Minibinder substitutions against RsmD

The target was 16S rRNA (guanine(966)-N(2))-methyltransferase RsmD from Nitrospirota.

Target sequence, possibly a single domain: MRISGGSAKGRRTATKKQLLGSPRKGRIRPTRAKVREALFDILRHSIGGSTFVDLYAGTGTVGLESLSRGAVRAVFIEPDPVMTEIIKRNAQEFGFSERAYFFPGRADEFLQRAASAHEHYDILFLDPPYHSDELERILPVIGRTDVLSTDGVVVVEHYFKKKLPDQFGFLRMQKCYRYGDTVLTFYKRALA

Starting binder sequence: VRDAIDLNIDDIVFRVRRDGRVKERLADEPRFDPALPPEALERMDLTPMERGIAKSALEVLRDQ

Modelled complex:
């Protein structure tokens, strides 16, 4: 169950979701759908006209929703070419092909390439694998790589027990939002 | 050549199979429920974009 705004607007539903045709009743954890809706509610005044990076795209749900909400460009970083093709086809189905860009590589490879090309992005979104060292590895890279626009933001979706530092290079933590066991942590450029 | 693709959509993992059948499980459970026919996706509480992800996965499996 999920409701989104923008050009591909979904429906509003209750906070509960059940598996189809399964006796697994009562096992509903809709946290990530609520987190995604909350993310775009927080971003509602900045998403329109923005350039959005889905740095750990997976199925691309977040990047696709950014386009539905008015981002002018979404970049999907996904090393699995099968998953990249799935995102491409889904973007095509909803008419987003002209605004969807795909990097079939790793996050650090993308960051290095974007910096070398002097490209800047308004929103970088990170949802790396839950029990990996990837956040510890990639946040310092982002914090020393000139890829965030002047008023841009880095958004990290993470487990609440994973404590993130207040600062990485040029990035300083601004705010955390907690939704059950999931946290959205926002970083912006540190003040000079 | 893959015979199935796992799609994590929110708290549910959908395993889309090359024959068009779909399995589902909660993300924090190890066991999939029995496979459902492909038309079952239309009855799931999914947005059109989420159903599009599953449709695209099946198309990719077929096109390999």
């Amino acid at each position: 169950m999920r409701i989104s705004g923008g050009s591909a607007k979904g429906r509003r539903t209750a906070t509960k979701k059940q598996l189809l045709g399964s006796p697994r009743k009562g096992r509903i954890r809709p946290t990530r759908a609520k987190v995604r809706e909350a993310l775009f509610d927080i971003l509602r005044h900045s998403i329109g006209g923005s350039t959005f990076v889905d740095l750990y795209a997976g199925t691309g749900t977040v990047g696709l929703e950014s386009l539905s909400r008015g981002a002018v460009r979404a970049v999907f970083i996904e090393p699995d070419p099968v998953m990249t093709e799935i995102i491409k086809r889904n973007a095509q189905e909803f008419g987003f092909s002209e605004r969807a860009y795909f990097f079939p590589g790793r996050a650090d490879e993308f960051l290095q390439r974007a910096a070398s090309a002097h490209e800047h992005y308004d929103i970088l979104f990170l949802d790396p694998p839950y029990h990996s060292d990837e956040l510890e590895r990639i946040l310092p890279v982002i914090g020393r790589t000139d890829v965030l626009s002047t008023d841009g933001v880095v958004v990290v979706e993470h487990y609440f027990k994973k404590k993130l530092p207040d600062q990485f290079g040029f990035l300083r933590m601004q705010k955390c939002y907690r939704y059950g066991d999931t946290v959205l942590t926002f970083y912006k450029r540190a003040l000079a | 050549v893959r015979d199935a693709i796992d799609l994590n959509i929110d708290d549910i993992v959908f395993r889309v199979r090359r024959d068009g059948r779909v399995k589902e499980r909660l993300a924090d459970e190890p066991r999939f429920d029995p496979a459902l026919p492909p038309e079952a996706l239309e009855r799931m509480d999914l947005t059109p974009m989420e159903r599009g992800i599953a449709k695209s996965a099946l198309e990719v499996l077929r096109d390999q």

All structures and effects on binding were computed from a model's assessment of the interface, and none was measured.

Trial 1, I53→P, was strongly disfavored by the calculation. Binder I53, in the helix, had rested against target T59, and the variant could not be placed reliably on the target. Proline lacks a backbone amide hydrogen and may have distorted the helix as well as removing that packing.

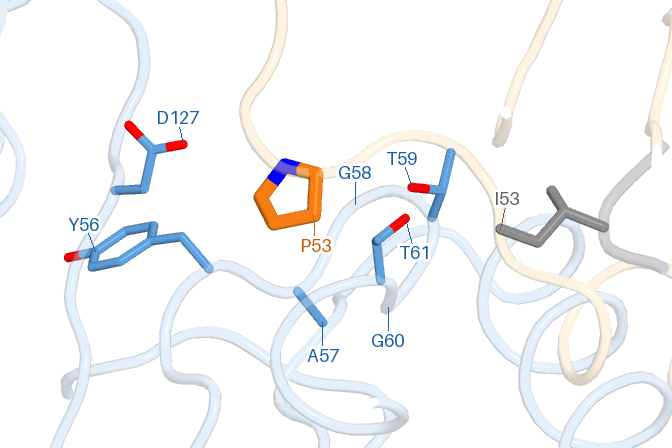
I53→P laid onto the parent pose near target T59 and T61, with the old side chain gray, the new one orange and target residues blue. Only one of the repeated predictions is pictured each time, with dashes for its possible hydrogen bonds; the text follows the consensus of the predictions, so the two can differ.

Trial 2 combined R2→E/E29→H, both in loops, and computed binding went down sharply. Binder R2 had formed a salt bridge with target D80 and touched V82, while binder E29 had no stable partner. No dependable binding mode emerged. Repulsion from target D80 was a plausible cause, but the substitutions were not separated.

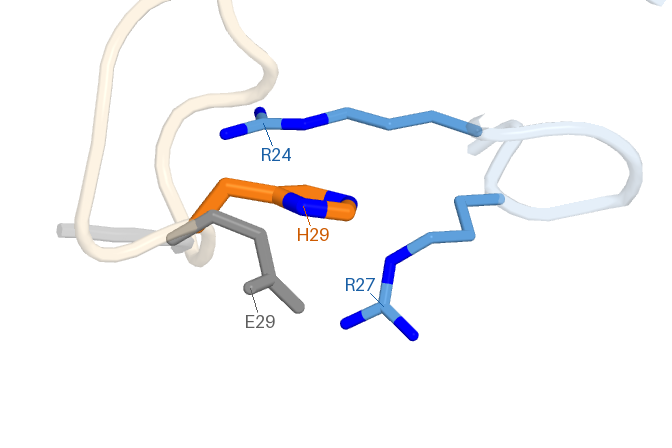
E29→H laid onto the parent pose, with target R24 and R27.

In trial 3, V1→M/E24→Q outperformed the starting sequence in silico. Binder position 1 had no lasting contact before or after. In the third strand, Q24 kept the packing against target L19 but lacked the glutamate's hydrogen bond to the L20 backbone. The binder shifted, its N8 gaining a backbone hydrogen bond to target T59 and its E29 a salt bridge to target R24. Neither substitution could be credited alone, and both entered the parent sequence, the design on which subsequent trials were built.

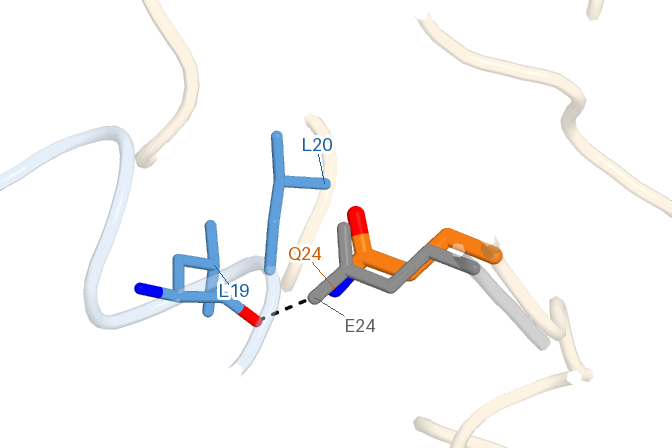
E24→Q beside target L19 and L20.

Trial 4, S56→A, was predicted to be harmless but brought no gain, and was not kept. Alanine in the binder helix still lay against target I86 but lost serine's hydrogen bond to the N90 backbone. New contacts in the shifted pose, including a salt bridge from binder D11 to target R32, may have compensated.

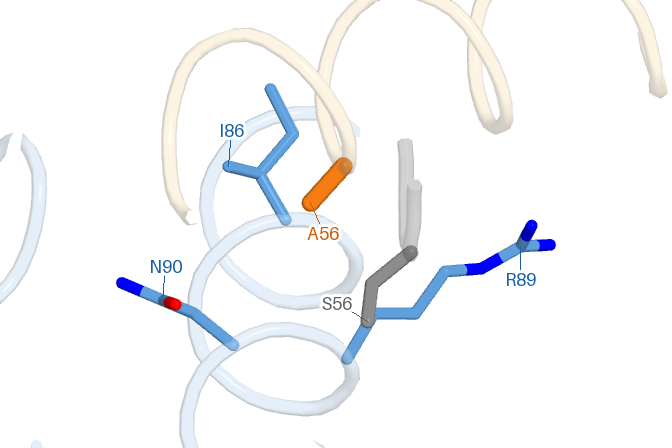
S56→A with target I86, R89 and N90.

Trial 5 introduced F14→Y, which was superior by the score and joined the parent sequence. Neither ring, in the binder's second strand, contacted the target consistently, so direct contacts did not explain the gain. Elsewhere, binder D11 traded a hydrogen bond to the backbone of target R32 for a salt bridge with it, and binder R43 reached target L20.

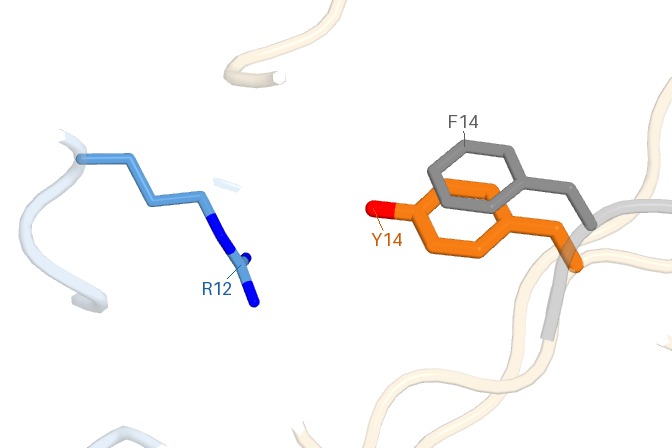
F14→Y near target R12.

With D10→M in trial 6, computed binding was essentially unchanged, and aspartate stayed. This binder loop residue had lain against target R32 and A33 and paired with the charge of R36. Methionine packed against all three, suggesting that a long, flexible side chain could stand in for the salt bridge.

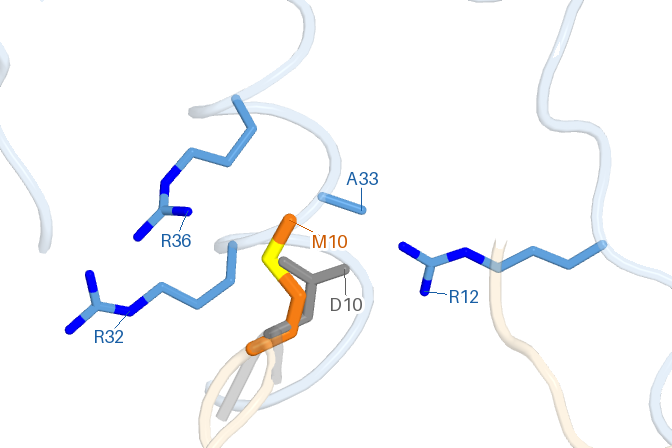
D10→M with target R32, A33 and R36.

Trial 7, D10→P/P48→L, underperformed by a wide margin in silico. Binder P10 still touched target R32 but lost A33 and R36, and the salt bridge of neighboring binder D11 disappeared. In the helix, position 48 exchanged target F94 for R11. A stiffened loop, an altered helix or both could have been responsible.

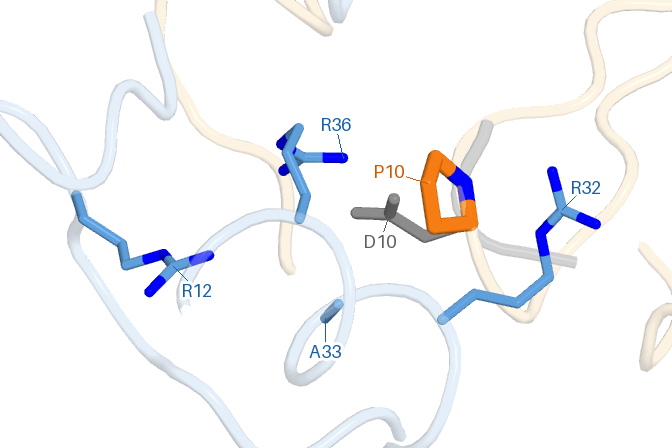
D10→P with target R32, A33 and R36.

The calculation disfavored trial 8, T47→Q/S56→F. Binder loop position 47 lost a marginal contact with target G10. The bulky F56 left target I86 for R89, N90 and E93, and binder I5 also lost target I86. The helix may have needed a small side chain here, consistent with the tolerated alanine, though Q47 could have contributed.

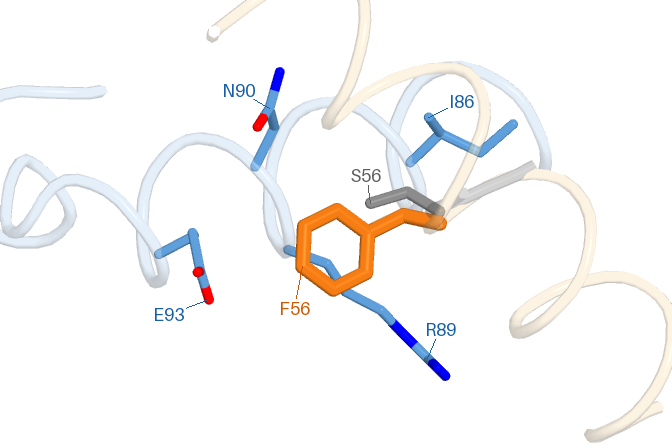
S56→F among target I86, R89, N90 and E93.

Trial 9, D6→E, was predicted to be neutral and was set aside. The longer acid in the binder's first strand only grazed target M83, where aspartate had no regular partner. As the pose moved, binder I9 gained target T59 and binder I12 lost target L19, among other exchanges that apparently balanced out.

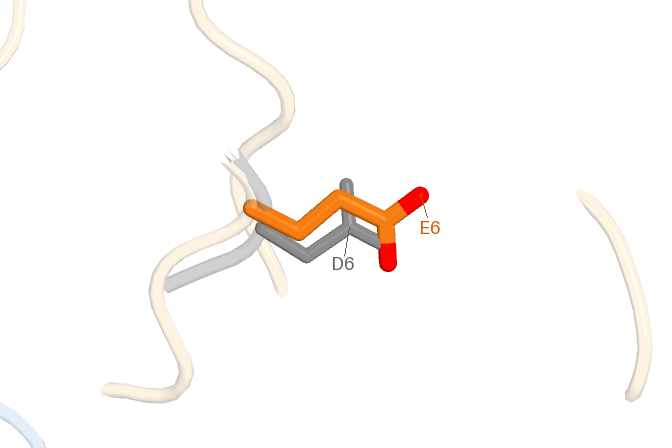
D6→E, with no target residue near enough to draw.

Trial 10, Q24→F, was inferior by the score. In the parent sequence at this stage, binder Q24 touched target L19 and hydrogen-bonded to the L20 backbone. Phenylalanine kept the packing, but its ring could not make that bond, and the binder shifted. Nonpolar bulk seemed a poor replacement for the amide.

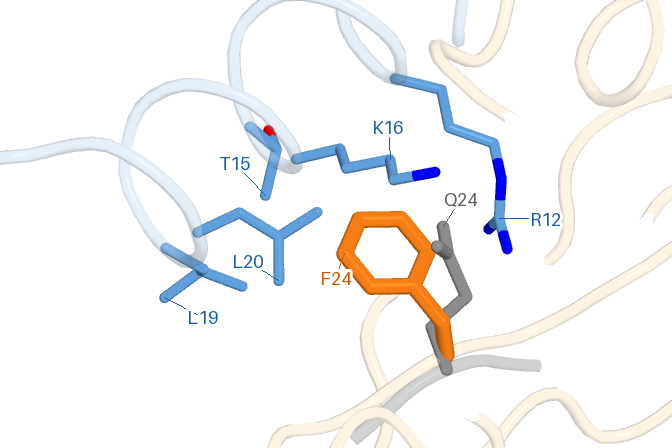
Q24→F with target K16, L19 and L20.

In trial 11, L36→E was predicted to be helpful and was adopted into the parent sequence. The binder's loop leucine had touched target L20, whereas glutamate had no persistent contact. In the new pose, binder I12 moved from target L19 to L20, binder L26 reached target K16, and binder D10 reached target P30. The benefit probably came through this rearrangement.

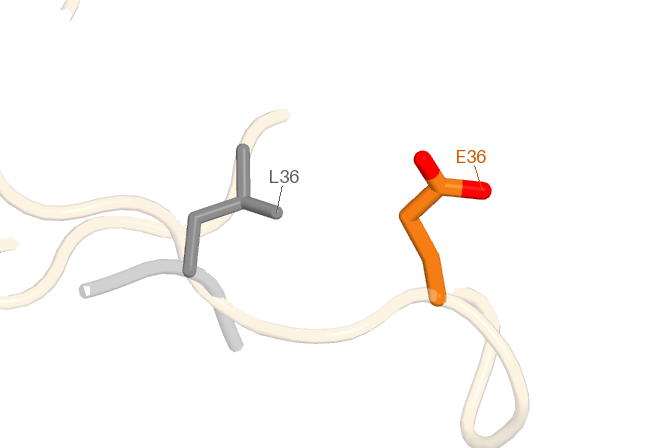
L36→E with the old binder laid onto the new pose and no target residue near enough to draw.

Computed binding went down in trial 12, D10→N. The binder's new amide hydrogen-bonded to target R36 and the A33 backbone, but the salt bridge and the contact with target P30 were gone. Binder L26 also slipped off target K16 and L19. Since methionine had been tolerated, lost charge alone was an insufficient explanation. Asparagine perhaps offered neither the charge nor enough compensating packing.

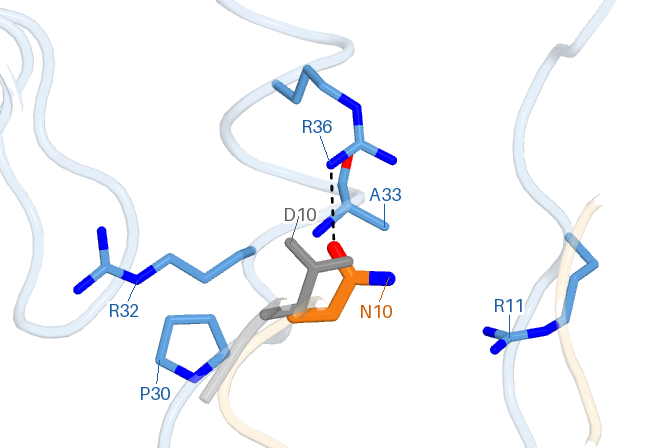
D10→N with target P30, R32, A33 and R36.

Trial 13, R25→V, was predicted to be very harmful. Binder R25, in the third strand, had only brushed target L20, and valine made no stable contact. The pose changed, however, taking binder I12 off target L20 and binder L26 off target K16 and L19. The arginine may have supported this packing indirectly.

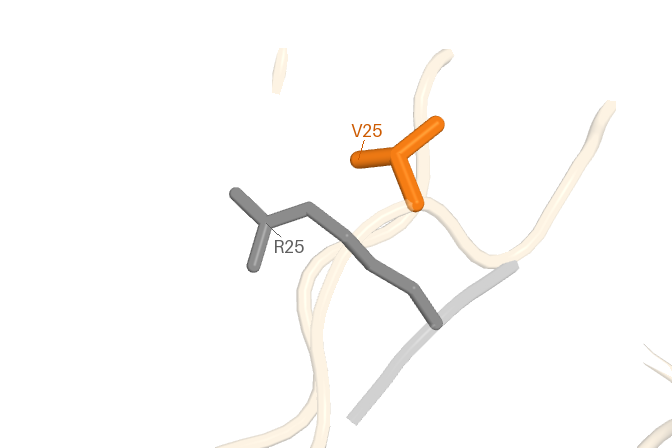
R25→V with the old binder laid onto the new pose and no target residue within drawing range.

Trial 14, Q24→E, restored the starting residue and underperformed in silico. Binder position 24 lost its contact with target L20, and binder I12 and L26 again lost packing along that target helix. With M1 still present, this isolated a preference for glutamine over glutamate, perhaps because a neutral amide sat more comfortably beside the target's leucines.

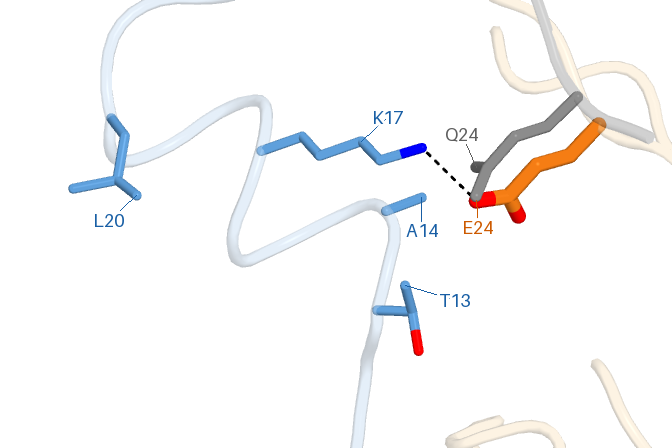
Q24→E with target T13, A14, K17 and L20.

Trial 15 paired D10→L/E50→R and was far inferior by the score. Binder L10 lay against target R32, A33 and R36, much as methionine had. In the helix, binder E50 had formed a salt bridge with target R27, which arginine could not replace. The charge reversal was a reasonable suspect, but it was not tested alone, and packing by binder I12 and L26 also receded.

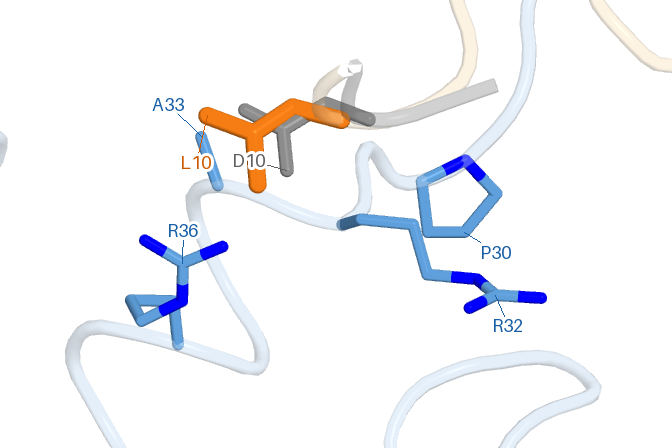
D10→L with target P30, R32, A33 and R36.

Trial 16, K55→R, left computed binding about level and was not retained. Lysine in the binder helix had scarcely reached target E93. Arginine formed a salt bridge with it, and binder E59 gained one with target R89. Surface ion pairs often yield little after the cost of shedding water, which may have applied here.

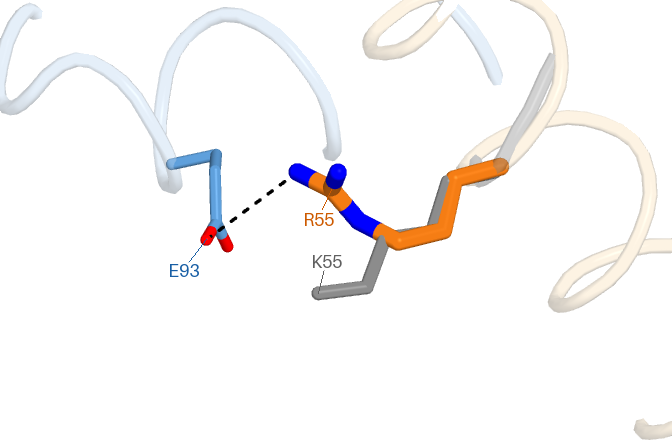
K55→R beside target E93.

Trial 17, D10→W/D28→Y, was heavily disfavored by the calculation. Binder W10 touched target R32 and R36 but gave up P30, A33 and the salt bridge. Binder loop position 28 lost its own salt bridge, to target R12, and the pose moved. Aromatic bulk and lost charge pairing were both plausible causes, and neither substitution could be singled out.

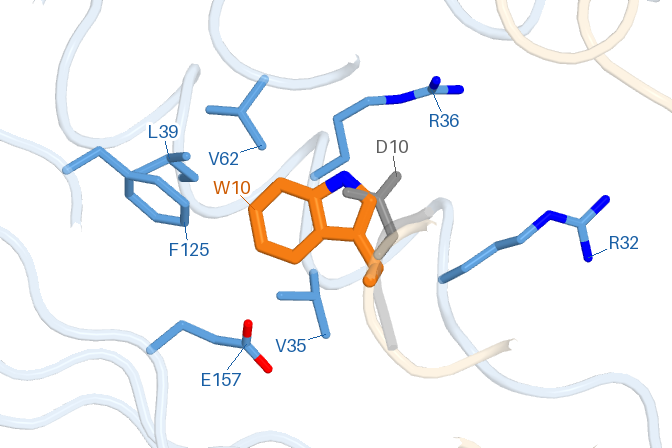
D10→W with the old binder laid onto the new pose, near target R32, V35, R36 and L39.

The best design came from trial 11 and carried V1→M/F14→Y/E24→Q/L36→E. It far outperformed the starting sequence in silico, and its interface was predicted with confidence.

Final binder sequence: MRDAIDLNIDDIVYRVRRDGRVKQRLADEPRFDPAEPPEALERMDLTPMERGIAKSALEVLRDQ

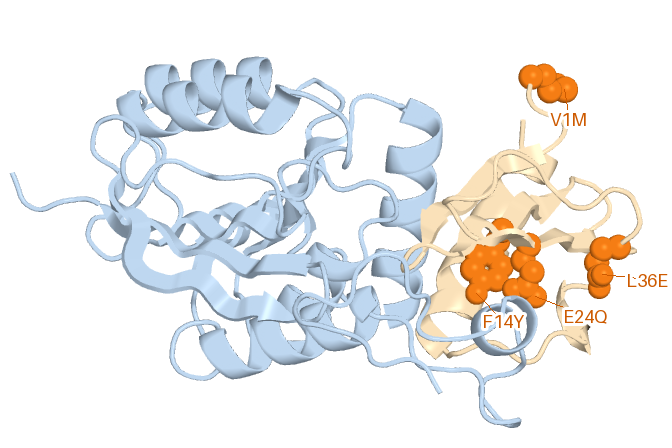
The final complex, with the target pale blue, the binder pale orange and side chains that differ from the start as orange spheres.

The predictions favored a binder that packed against several target patches. Binder I12, Q24 and L26 covered the target helix bearing K16, L19 and L20. Binder L7 and I53 met target T59, while binder I5, S56, A57 and V60 surrounded target I86. Acidic side chains complemented the target's basic ones: binder D10, D11, D28, E29, D45, E50 and D63 paired with target R36, R32, R12, K16, R24, R27 and R89, respectively. Binder R2 paired with target D80.

On the binder, the calculation preferred glutamine at 24, arginine at 25, glutamate over leucine at 36, and tyrosine at 14, which hydrogen-bonded to target R27 in the final model. It accepted aspartate or methionine at 10 and a small residue at 56. It disfavored proline at helix position 53, asparagine at 10, and phenylalanine or glutamate at 24, and variants that pulled binder L26 off target K16 consistently fared worse. Charge reversals at binder positions 2 and 50, proline at 10, and large rings at 10, 28 or 56 also looked best avoided, although those predictions came only from paired substitutions.